Substitutions in a minibinder against a DUF1122 protein

The target was a DUF1122 domain-containing protein from an Actinomycetes bacterium.

Target sequence: MRFLERRPGRAAGEARVVIADDRGAPVAHGLWFSGRPGRGLRPWADLVVTDHAVIADVVSELGPGGSIMVAYGGDETERALRRRVPPPATPLGLVLLEAGCRWFKDWYYPEGGREGGTKLQGTIPLDASRRVRAEAALAEEIDRFLEASPRPEDRGRARAALEILGRAGQRR

Starting binder sequence: EEPFDLEDPEDRFRARYRFYAAVDDALENGEDVDEVIEKFFKKYGATPKDQKHLLEFISFMLMLD

Structure prediction before any mutation:
Amino acid sequence: MRFLERRPGRAAGEARVVIADDRGAPVAHGLWFSGRPGRGLRPWADLVVTDHAVIADVVSELGPGGSIMVAYGGDETERALRRRVPPPATPLGLVLLEAGCRWFKDWYYPEGGREGGTKLQGTIPLDASRRVRAEAALAEEIDRFLEASPRPEDRGRARAALEILGRAGQRR
Amino acid sequence: EEPFDLEDPEDRFRARYRFYAAVDDALENGEDVDEVIEKFFKKYGATPKDQKHLLEFISFMLMLD
């Protein structure tokens, strides 16, 4: 990925960004906060993403401890979240999980604008110890969901999420 | 400095970042975090709903440490 634009925003450490894929096509835009590396203020991006393939590159650029918010709405991710599907087992959440996010928060404000609307937040573990704990908690939540889920497509993604979590644990 | 309008999506996004930065500064400088939070809410006219939202945000971000 590349930054087509990275302009200072209104707050210190804020930038307005336009992100392109490797072919130069714009695939995401929004706000980027640099954080304070090595200290408590985490780097953070809040994006509209039109090609989810770029999310892995964004997560890599944010690095350990970073956080990404991705707008969603009017799609299967929104419907799954409203059905109380665990976030990493939703279409967008599975992409975030595969990219390296291990904590998830659904910010649901459907009457707000883009920034206050519907966003799924993923956060990257700061280190291996935190990653292991987060992965165990996610696996337990997804296992409980699988015991109760009626829908085949939700079960399919939930199993895919467990496979990602299992592979990550084996590769440590 | 102009008041935040937390009905404006850009201001809501900026409020979370500025709040996070203020709490981080308080922790770094050994300041009273509860006092910094209270001053932030007063300065920016945060409603009880906004205060709950901002506290939930910072709790989520800090629990990852």

All structures and binding outcomes described here were predicted by computer, and none was measured.

The first variant changed F to K at position 57 of the binder and was a poorer predicted binder than the starting design, which remained the parent sequence. In helix 3, F57 had rested against target W44 and W107. The variant could not be placed reliably on the target, but a flexible, charged lysine was probably a poor substitute for a ring beside two tryptophans.

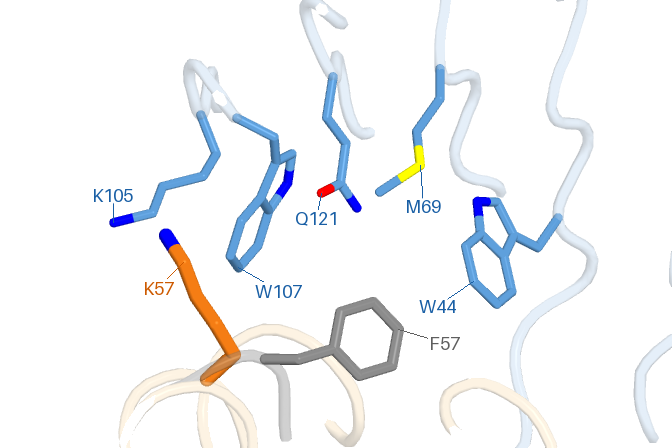
F to K at position 57, overlaid on the parent pose near target W44 and W107, with the old side chain gray, the new one orange and target residues blue. Each close-up shows one of several predicted models, with close polar atoms joined by dashes; the text counts only contacts that most of the models share.

Changing E to N at position 10, H to N at position 53 and L to V at position 64 left predicted binding about the same, and the parent sequence was kept. Position 10, in helix 1, lost its salt bridge to target R16. In helix 3, N53 preserved the hydrogen bond and packing with target Y109, while V64 still met target W103 and T123 but lacked the backbone hydrogen bond to target R130.

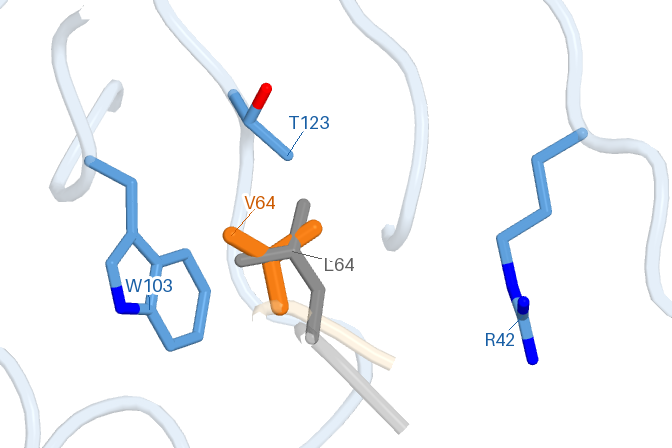
L to V at position 64, with target R42, W103 and T123.

A variant combining R to E at position 12, Y to F at position 20 and E to D at position 28 matched the parent sequence in silico and was not retained. E12 lay against target R114 and E115, whereas arginine had only grazed target G112 and G113. Lacking a hydroxyl, F20 lost the hydrogen bonds to the backbone of target G40 and R42 but stayed against L41. The shorter D28 lost the salt bridge to target R39.

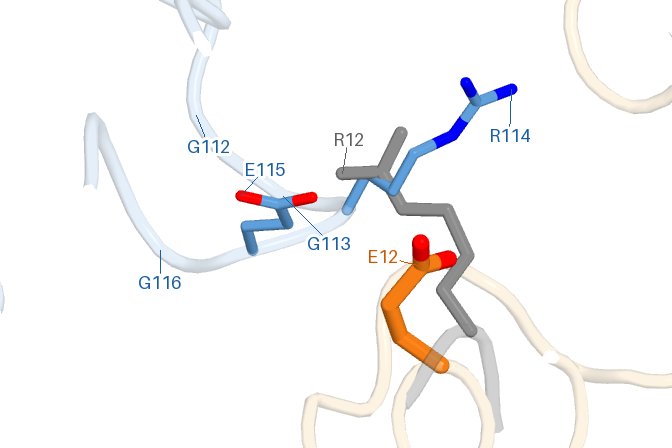
R to E at position 12, with target residues G112 through G116.

With E to T at position 10, F to Y at position 13 and D to S at position 25, the design was neither a better nor a poorer predicted binder, so the parent sequence stood. These helix 1 substitutions removed salt bridges to target R16 and R36. New contacts may have compensated: S25 hydrogen-bonded to target R39, Y13 met target E115 and G116, and binder R16 paired with target D46.

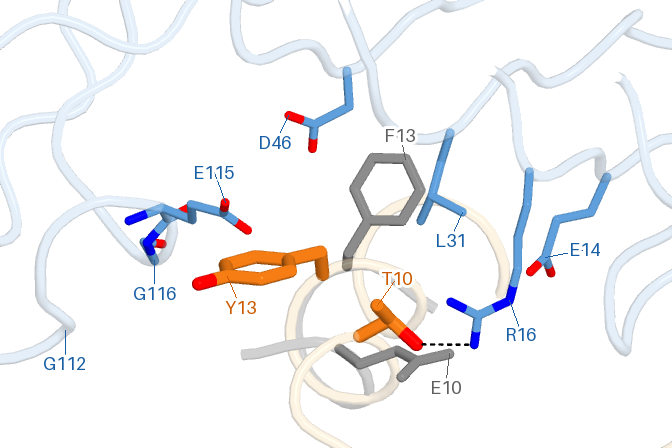
F to Y at position 13 and E to T at position 10, with target R16, L31, E115 and G116.

On its own, E to D at position 10 made no appreciable difference in silico and was set aside. Aspartate is one methylene shorter than glutamate but carries the same charge, and it still reached target R16 to form the salt bridge.

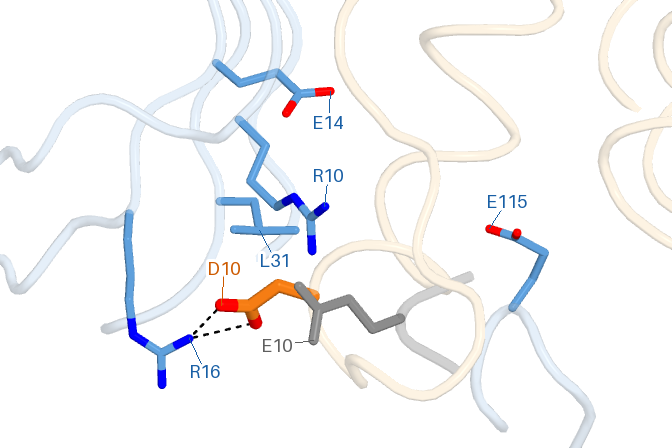
E to D at position 10, with target R10, R16 and L31.

The single substitution of F to Y at position 13 gave a comparable predicted binder, leaving the parent sequence unchanged. F13 had only brushed target L31, W44, D46 and E115. Tyrosine settled against target E115 and G116, which offer little hydrophobic surface to bury, perhaps explaining why the closer contact brought no benefit.

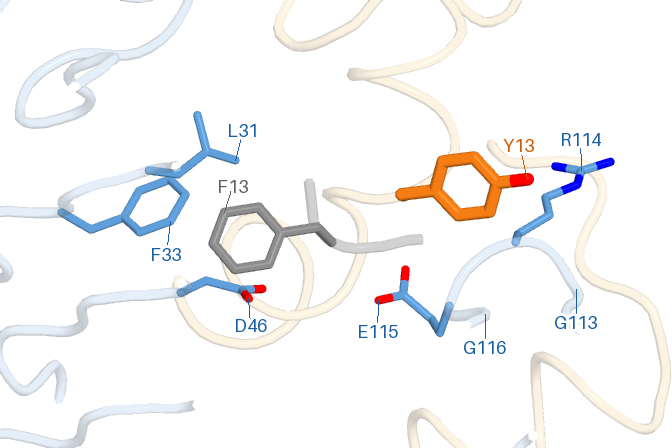
F to Y at position 13, with target L31, D46, E115 and G116.

The next variant carried R to Q at position 14, L to M at position 27 and F to A at position 57. It underperformed severely in silico and was discarded. No reliable complex emerged. In the parent sequence, R14 had lain against target R10 despite their like charges, and L27 had made no consistent contact. Removing the F57 ring from the target tryptophans was a plausible cause, although the three effects could not be separated.

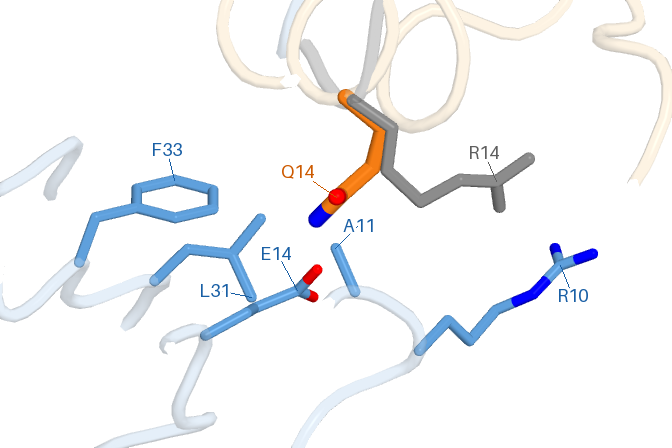
R to Q at position 14, overlaid on the parent pose near target R10, E14 and L31.

Changing F to I at position 13 produced a far better predicted binder, which became the parent sequence. Where phenylalanine had made only glancing contacts, isoleucine packed against target L31, F33 and D46. Farther along helix 1, Y17 gained hydrogen bonds to the backbone of target G35 and R42, and A21 met target L41, although binder R16 lost contact with target W44. The compact, branched side chain apparently fitted this largely hydrophobic patch better than either aromatic ring, and may have let the helix seat more closely.

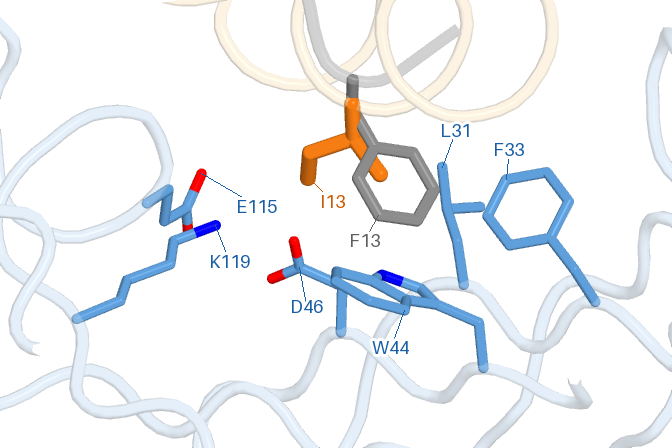
F to I at position 13, with target L31, F33, W44 and D46.

On this background, A to Y at position 21 underperformed in silico and was dropped. Tyrosine kept alanine's contact with target L41 and added one with target R36. In helix 3, however, E56 lost its salt bridge to target K105, and M61 parted from target W44. A bulky ring here may have shifted the binder enough to loosen its other contact helix.

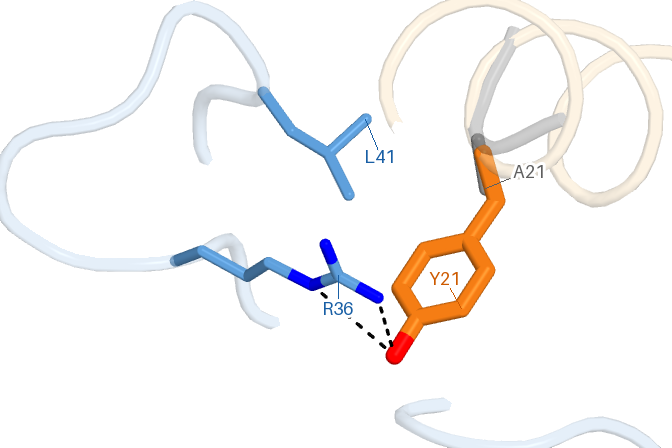
A to Y at position 21, with target R36 and L41.

Predicted binding held steady after a change of E to M at position 28, which was not carried forward. In the current parent sequence, E28 lay against target R39 without a salt bridge, and methionine made the same kind of contact. The negative charge therefore seemed dispensable.

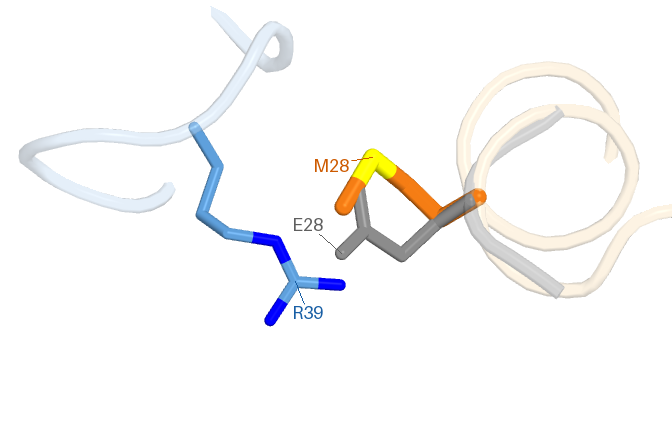
E to M at position 28, with target R39.

The variant with F to H at position 60 performed on a par with the parent sequence in silico and did not replace it. F60, in helix 3, had touched target K105, W107 and Q121, while the smaller, more polar histidine retained only K105. The other two contacts appeared to contribute little.

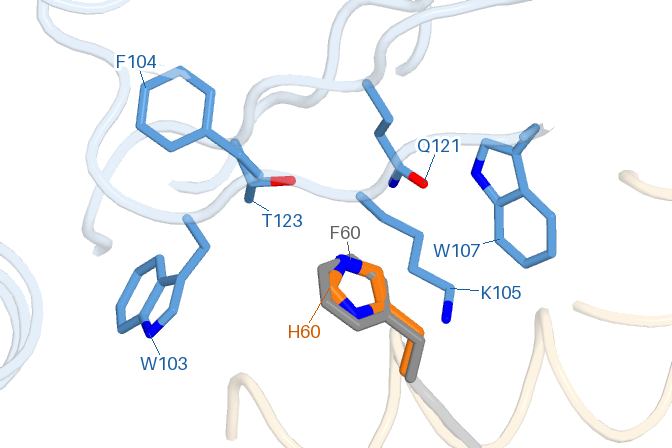
F to H at position 60, with target K105, W107 and Q121.

Made in the parent sequence containing I13, F to K at position 57 gave a far poorer predicted binder and was rejected. Lysine lay against target M69 and W107 and formed a salt bridge with target E115, but it lost phenylalanine's contact with target W44. Binder Y17 also lost its hydrogen bonds to the target backbone. The new charge pair evidently could not make up for the aromatic packing, consistent with the earlier losses in variants lacking F57.

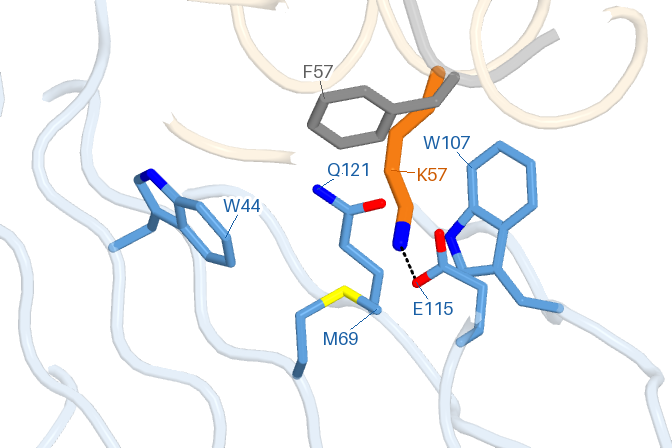
F to K at position 57, with target W44, M69, W107 and E115.

A change of A to P at position 21 underperformed by a wide margin in silico, and alanine was kept. Proline still touched target L41, but binder Y17 no longer bonded to the backbone of target G35 and R42, and binder R14 moved from target L31 to F33. Proline lacks the amide hydrogen needed for helical hydrogen bonding, so it probably distorted helix 1.

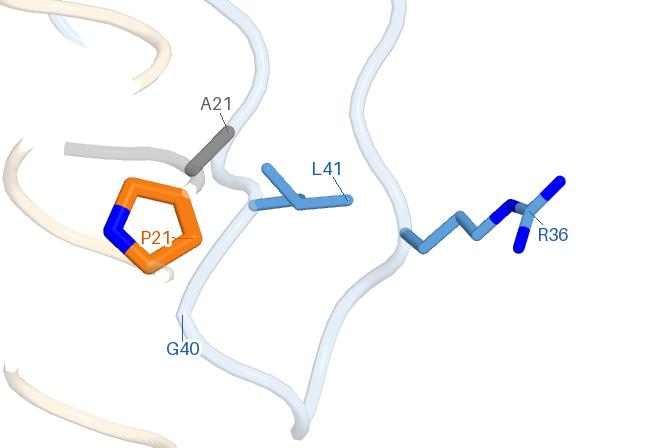
A to P at position 21, with target R36, G40 and L41.

Together, Y to E at position 17, M to Y at position 61 and L to R at position 64 made a much poorer predicted binder, and none was retained. The variant had no dependable bound structure. Previously, Y17 had packed against target F33, L41 and W44 while bonding to the target backbone, M61 had met target W44, and L64 had met target W103 and T123. Placing charges at two largely nonpolar sites was probably costly, but no single substitution could be blamed.

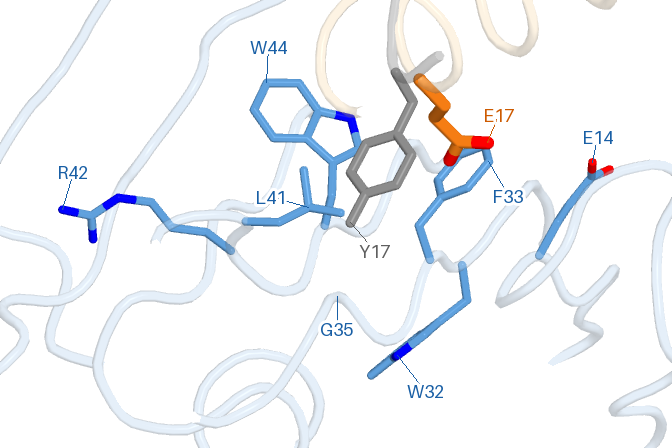
Y to E at position 17, overlaid on the parent pose near target F33, G35, L41, R42 and W44.

The substitution of D to L at position 11 underperformed the parent sequence in silico and was discarded. Aspartate, in helix 1, had formed a salt bridge with target R10, whereas leucine found no lasting partner. The bond from binder Y17 to target R42 and the pairing of binder E56 with target K105 also disappeared. An acid seemed to suit this position, although both salt bridges had been lost without penalty in the variant altered at positions 12, 20 and 28.

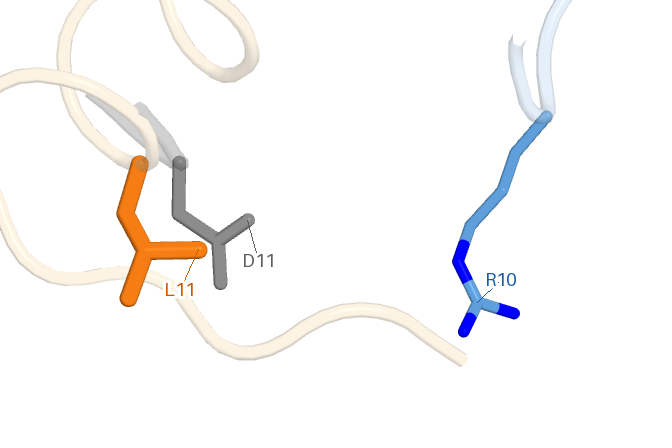
D to L at position 11, with target R10.

Another variant joined E to D at position 10, D to L at position 24 and A to V at position 46. It outperformed the parent sequence in silico and took its place. D10 kept the salt bridge to target R16 and added contact with target L31. In helix 1, L24 gave up salt bridges to target R36 and R39 but remained against target L41, a natural partner for a nonpolar side chain. Position 46, in a loop, had no stable target contact before or after. The contacts did not clearly explain the gain, and the position 10 substitution had been neutral alone in the starting design.

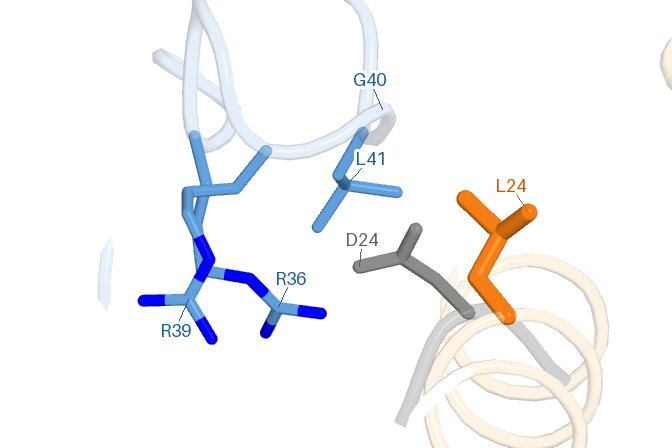
D to L at position 24, with target R36, R39, G40 and L41.

The best design overall thus carried D10, I13, L24 and V46, and it was a far better predicted binder than the starting design.

Final binder sequence: EEPFDLEDPDDRIRARYRFYAAVLDALENGEDVDEVIEKFFKKYGVTPKDQKHLLEFISFMLMLD

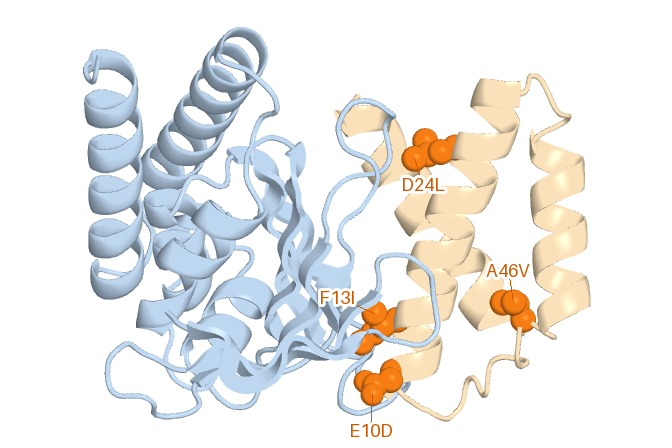
The final complex, with the target pale blue, the binder pale orange and side chains that differ from the start shown as orange spheres.

The predictions favored a binder that laid two helices across the target's hydrophobic residues. On helix 1, they favored a branched aliphatic residue at position 13 against target L31 and F33, the only substitution shown to help by itself. The best design also held tyrosine at position 17, for both packing and hydrogen bonds to the target backbone, and a small, helix-compatible residue at position 21, which joined Y20 and L24 around target L41. On helix 3, the predictions favored phenylalanine at position 57 against target W44 and W107, accompanied by nonpolar residues at positions 61 and 64.

Around this core, acidic binder residues faced the target's basic side chains. Aspartate was preferred to leucine at position 11, while charges at positions 10, 24, 25 and 28 appeared replaceable. The predictions argued against a bulky ring or proline at position 21 and against trading core aromatic packing for charge, even when a new salt bridge resulted.